The starting design is a 118-residue nanobody modeled against a helix-turn-helix domain-containing protein from Lentzea. Every complex described here is a computed model, and every binding outcome is a prediction rather than a measurement.

Target: MPLSEDNSPFEMARRATRKAEFTRALKQLLKESELSLKQLAEKAGSELPRTTAHNLVTKQFPKREGQLRAFLTGCGVSTEDITRWVKEWQRLLFNEQQADSPDASA

Starting nanobody: QVQLQESGGGLVQAGGSLRLSCAASGTTSEFDAAGWYRQAPGKERELVAGISDYRSAYYADSVKSRFTISRDNAKNTVYLQMNSLKPEDTAVYYCAALDVDYGAKWYWGQGTQVTVSS

Folding the sequences together gives this model.
Amino acid sequence: MPLSEDNSPFEMARRATRKAEFTRALKQLLKESELSLKQLAEKAGSELPRTTAHNLVTKQFPKREGQLRAFLTGCGVSTEDITRWVKEWQRLLFNEQQADSPDASA
Amino acid sequence: QVQLQESGGGLVQAGGSLRLSCAASGTTSEFDAAGWYRQAPGKERELVAGISDYRSAYYADSVKSRFTISRDNAKNTVYLQMNSLKPEDTAVYYCAALDVDYGAKWYWGQGTQVTVSS
């Protein structure tokens, strides 16, 4: 069992197999940044209204890449590391949607 | 109601190319994300490629460097350029798109057959 870097918010995101686990990673990242939701929204600008920032750390998987990037930038994540987070977001976004197959939809 | 229609499938020789298109109707908004999936007989459907609202692409390892996903937001259309096709690429290809403004759900096309002969 990893005992150090594997507990980071990014490692939580990398290991996530469900969208809720990704939400927990974002919540942990915000906690470690020591920002309030108000401060995060101020740093992130119009791409991330305070209500959206709240939802991303409580119950919503990011719906748009731009919102995710604004969150990460506001928390001080480097450009290089943002790319890694976005890849994990893409993995969850595009793979979990297969449960809504043509046979299951309309 | 958002509806997706795939086109561009057909029979092609191994080593050849095809370009799939997926056009959306029933909406004036752009997709927030879209992807191509495929299902061969007797196999589970698998992700081939996806593209985000930032146009960043995600590819399955099996198609990297051979396939390119793109989107034309003015036409509400997503494309899959498939080069260097192999018989194992034979499958029904499905387009799917995420539209947050319509319940934040994925919409699926009916599929288009791609058959790669040796």

Numbering runs sequentially along each chain, not by an antibody scheme. The nanobody covers two neighboring patches. Its CDR loops meet a charged stretch of the target, K63 to R69, where binder D32 and D101 form salt bridges with R64, and binder S52, D53 and S56 hydrogen-bond to E65. Alongside runs a target helix bearing Q90, L93 and F94. Binder A33, L47, Y58 and W106 gather around F94, while framework residues Y37 and W108 reach the end of the helix and the tail beyond.

## Candidate 1: W106L

Checked in silico, W106L looks like a major downgrade in binding. The CDR3 tryptophan lies against target L93, F94 and Q97, and with leucine the model finds no reliable way to dock the nanobody. Leucine is hydrophobic too, but probably too small to replace that broad, flat ring.

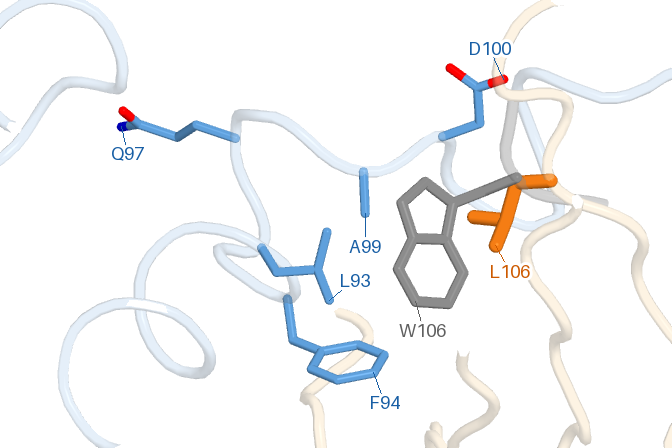
W106L beside target L93, F94 and Q97, with the old side chain in gray, the new one in orange and target residues in blue. Dashes in these pictures mark polar contacts in a single prediction; the description keeps to bonds found in a majority of the models.

## Candidate 2: D32W, A33L, S56L and V100K

These substitutions presumably leave the nanobody far inferior to the running best at binding. Binder L33 touches more of the target helix than alanine does, and L56 reaches T83, V86 and K87. But position 56 gives up its hydrogen bond to target E65, W32 cannot form a salt bridge with R64, and K100 loses hold of K63 and R64. The added hydrophobic contact apparently fails to cover the losses, though no single change can be blamed.

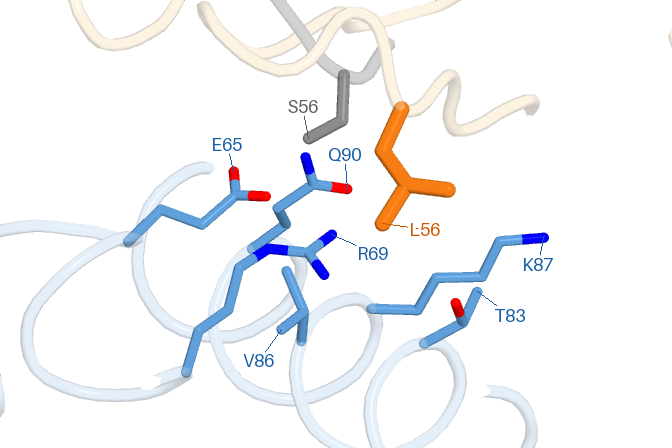
S56L among target E65, T83, V86, K87 and Q90.

## Candidate 3: A33S, S52N, D53Q and D101E

This variant's affinity is estimated to be much lower than that of the running best, and no trustworthy complex emerges. The changes look mild, but together they disturb the binder's contacts with target R64, E65 and F94. Hydrogen bonds depend on distance and angle, so even similar side chains may miss their partners.

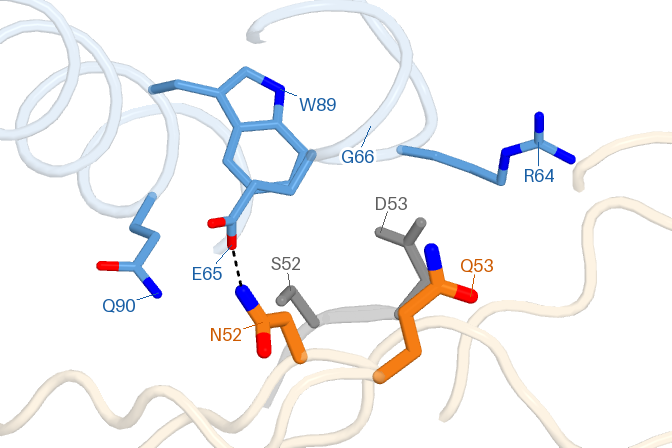
S52N and D53Q near target R64, E65 and W89.

## Candidate 4: A104T

The binding outlook for A104T is likely neutral. Neither alanine nor threonine makes lasting contact with the target from this CDR3 position. Binder W108 slips off target P102, at no evident cost, and the starting design remains the running best.

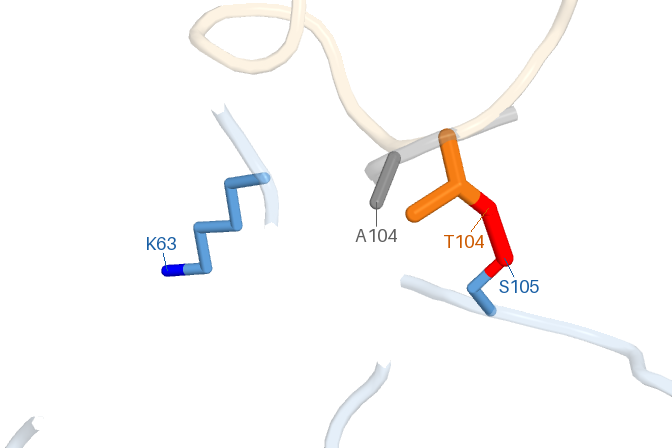
A104T with target K63 and S105.

## Candidate 5: Y54L

Y54L is predicted to produce tighter binding. The CDR2 tyrosine rests against target E65 and R69, whereas leucine touches only E65. A compact side chain may fit this edge better, but the contacts alone do not explain the gain. Y54L is carried forward.

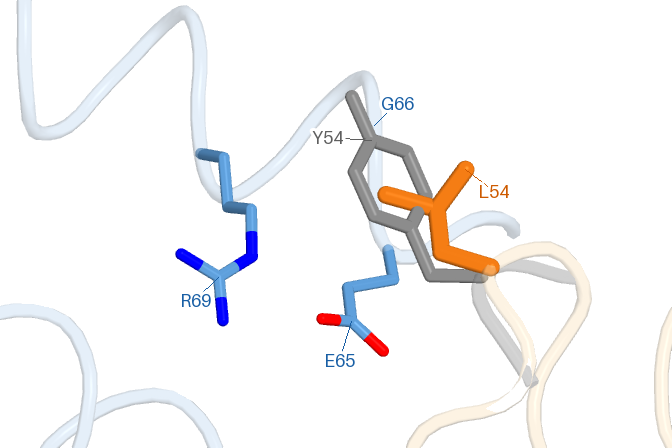
Y54L next to target E65, G66 and R69.

## Candidate 6: D32T

With D32T, modeled binding improves. The CDR1 aspartate forms a salt bridge with target R64, while threonine only grazes K63 and R64. Elsewhere, binder L47 gains contact with target N95, and binder D53 and V100 lose some packing. An exposed salt bridge can be worth little once the cost of shedding water is paid, which may be why this one is dispensable. D32T joins Y54L in the running best.

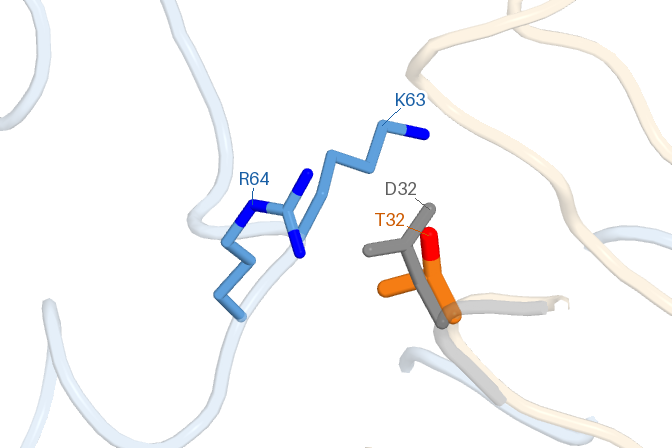
D32T beside target K63 and R64.

## Candidate 7: D53E

In simulation, D53E looks like a wash. The binder's aspartate touches target R64 and hydrogen-bonds to the backbone of E65, close to that residue's own negative charge. The longer glutamate also reaches the backbone of G66 and packs against E65. However, binder S56 loses its hydrogen bond to target Q90, so gains and losses may cancel. The substitution is set aside.

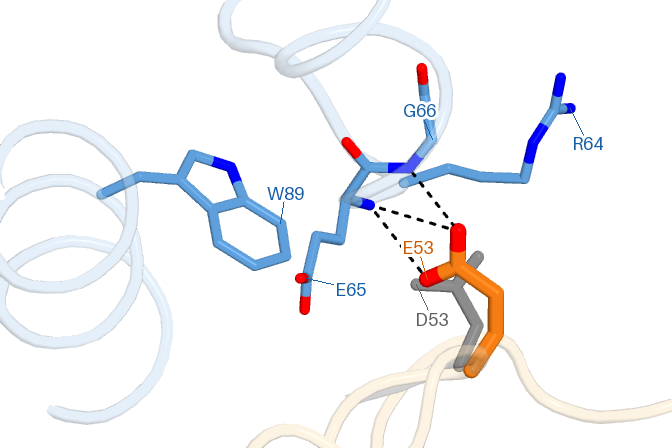
D53E with target R64, E65 and G66.

## Candidate 8: S56T

As a binder, the S56T variant is presumably on par with the running best. Serine at this CDR2 position hydrogen-bonds to target E65 and Q90. Threonine keeps a hydroxyl for E65 and bonds to Q90 through a backbone interaction, so much the same link survives. Serine stays for now.

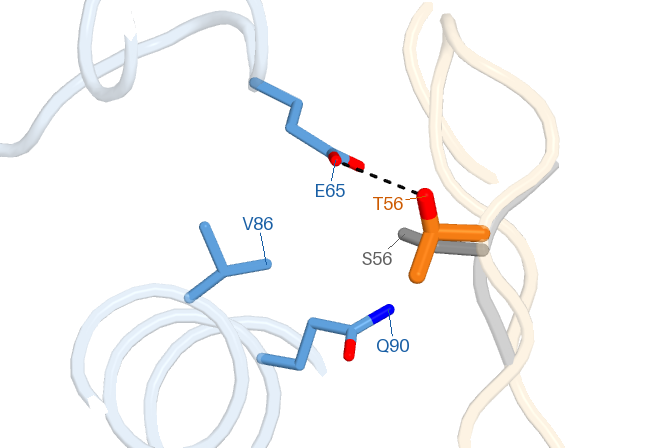
S56T with target E65, V86 and Q90.

## Candidate 9: A57P

The estimated affinity of A57P is close to that of the running best. Alanine and proline both just brush target Q90, and the hydrogen bond to Q90 passes from binder S56 to S52. CDR2 seems to tolerate proline's rigid backbone, but the change is not adopted.

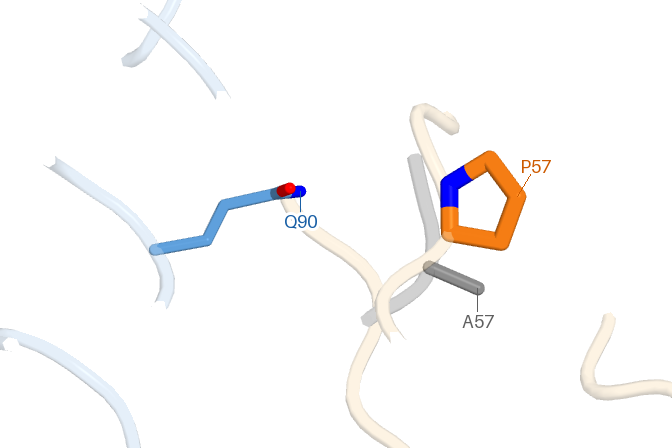
A57P near target Q90.

## Candidate 10: D53I, L54I, S56Y and L98I

The predicted binding outlook for this set is strongly negative, with no convincing docked arrangement. Isoleucine at binder position 53 has no side-chain group to bond with the backbone of target E65, and tyrosine puts a bulky ring where S56 links E65 and Q90. Disrupting that polar network is a plausible cause, though the individual effects cannot be separated.

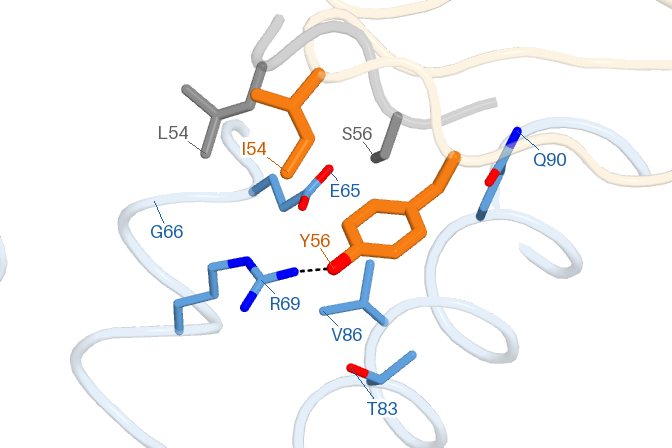
S56Y and L54I near target E65, R69, V86 and Q90.

## Candidate 11: L54G

L54G is expected to give weaker binding. The leucine's packing against target E65 is replaced by a backbone hydrogen bond, and nearby polar contacts rearrange, with binder S56 trading target Q90 for R69. Glycine removes contact surface and probably loosens the loop. Taken with Y54L, this suggests that a medium-sized side chain suits the position.

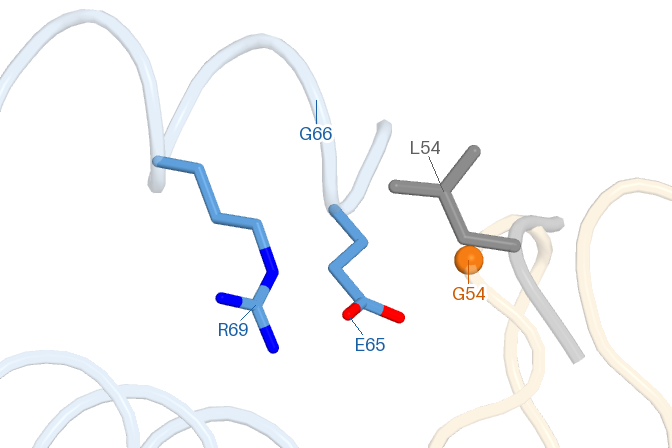
L54G beside target E65, G66 and R69.

## Candidate 12: L98M

For L98M, predicted binding holds steady. Leucine at this CDR3 position only skims target K63 and L93, and the more flexible methionine settles against K63. That extra contact brings no apparent benefit, so leucine remains.

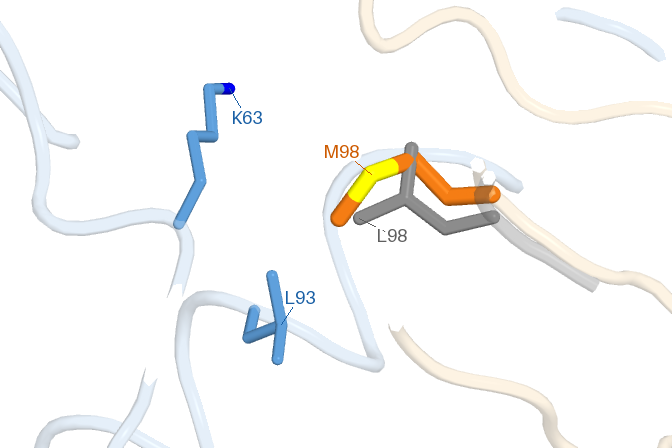
L98M with target K63 and L93.

## Candidate 13: T32N, I51K, S52K and L54R

Tested computationally, this combination looks like a severe loss of binding, and the nanobody has no dependable placement. Positive charges might seem a good match for target E65, but R64 and R69 flank it. Lysine also replaces the small binder S52 that fits against E65 and W89, and charges the normally inward-facing position 51. Repulsion, crowding and a disturbed fold could each contribute.

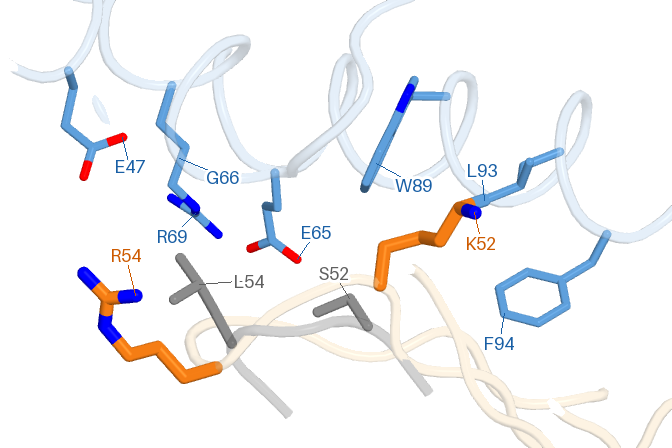
S52K and L54R near target E65, R69 and W89.

## Candidate 14: W106Y

W106Y presumably makes the nanobody a poorer binder than the running best. Tyrosine only glances off target L93 and F94 and no longer reaches Q97, all of which tryptophan covers. The predicted penalty is milder than in the earlier leucine trial, consistent with a site that rewards a large aromatic surface.

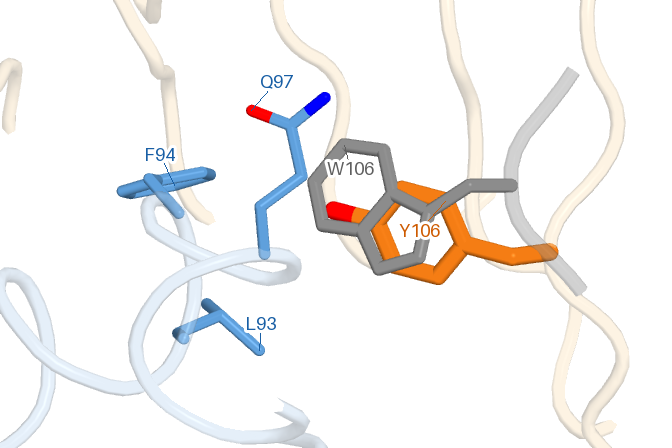
W106Y beside target L93, F94 and Q97.

## Candidate 15: T32I, A34R, Y58F and L98H

Computed affinity for this variant falls below that of the running best. Binder F58 keeps the tyrosine's contacts with target K87, Q90 and R91 but loses F94. Binder I32 leans on target R64, while R34 and H98 make only faint contact with the helix. Reduced coverage of F94 may matter, as may fitting arginine into an alanine's space, but neither is tested alone.

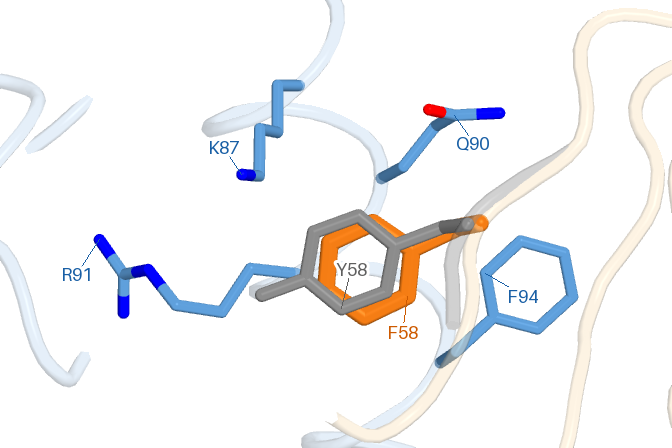
Y58F with target K87, Q90, R91 and F94.

## Candidate 16: D53E, S56T, A57P and L98R

The binding outlook for this group is likely positive. As in their separate trials, binder E53 bonds to the backbone of target E65 and G66, T56 links E65 and Q90, and P57 brushes Q90. The newcomer, R98, turns leucine's faint contact into packing against target L93 and a salt bridge with E96, despite lying near the positive K19.

Arginine suits such a spot, with a hydrocarbon stem for L93 and a charged tip for E96. Since the other substitutions are neutral individually, it is tempting to credit L98R, but it is never tried alone and the changes may cooperate. All four are carried forward.

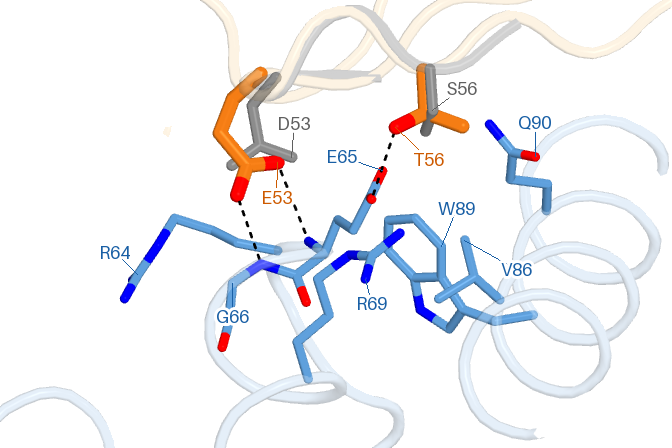
D53E and S56T among target R64, E65, G66 and Q90.

## Candidate 17: Y107F

Y107F is predicted to leave binding essentially unaltered. Neither ring at this CDR3 position engages the target consistently, so removing the hydroxyl costs no interface bond. Tyrosine is retained.

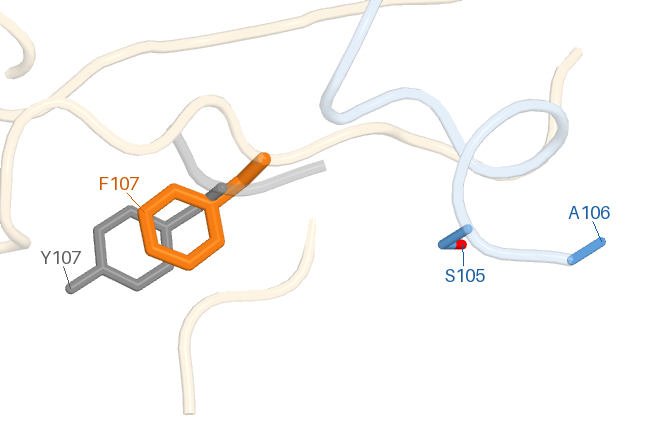
Y107F with target S105 and A106.

## Candidate 18: I51L

With I51L, computed binding worsens. Both side chains make only marginal contact with target F94. Elsewhere, binder T32 comes away from target R64, and binder R45 gains a backbone hydrogen bond to Q98. The direct contacts explain little, but isoleucine's shape may better support the base of CDR2, and it stays.

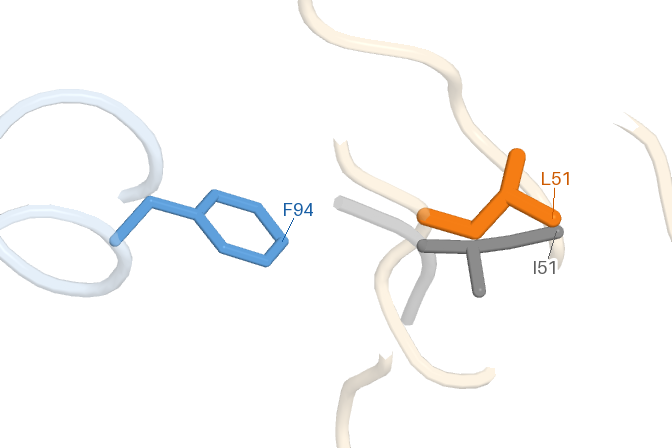
I51L near target F94.

## Candidate 19: Y102N

Checked in the model, Y102N appears to make no real difference to binding. This CDR3 position has no persistent target contact with either side chain, so even a large change in size seems harmless. The running best is unchanged.

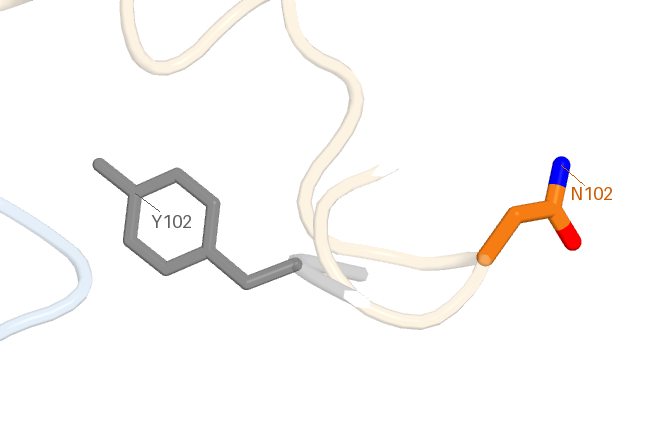
Y102N, with the old binder laid onto the new pose and no target residue close enough to draw.

## What the target wants

The best design overall is candidate 16, which carries D32T, D53E, Y54L, S56T, A57P and L98R. It is predicted to bind far better than the starting nanobody, with a confidently modeled interface.

Final nanobody: QVQLQESGGGLVQAGGSLRLSCAASGTTSEFTAAGWYRQAPGKERELVAGISELRTPYYADSVKSRFTISRDNAKNTVYLQMNSLKPEDTAVYYCAARDVDYGAKWYWGQGTQVTVSS

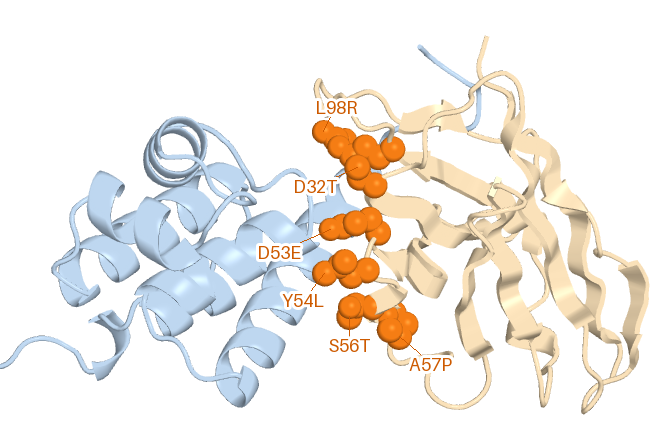
The final complex, with the target in pale blue, the binder in pale orange and side chains that differ from the start as orange spheres.

Along the target helix, the predictions favor broad hydrophobic coverage of L93 and F94. Binder W106 is the clearest requirement, and in the final model it also hydrogen-bonds to target E96. Binder A33, Y37, L47 and Y58 complete the surround of F94, while arginine at binder position 98, as part of the successful combination, meets L93 and E96.

Around target E65, the models favor precise polar contacts: serine at binder position 52, an acidic residue at 53 that reaches the target backbone, and serine or threonine at 56. Leucine is preferred at 54, isoleucine at 51, and threonine over aspartate at 32. Binder positions 102, 104 and 107 are indifferent to the changes tried.

The predictions argue against shrinking binder W106, reducing position 54 to glycine, or loading CDR2 with bulky or positive side chains. Extra contact is not enough by itself, and every combination that replaces binder S52 or removes the small hydroxyl side chain at 56 is predicted to bind far worse.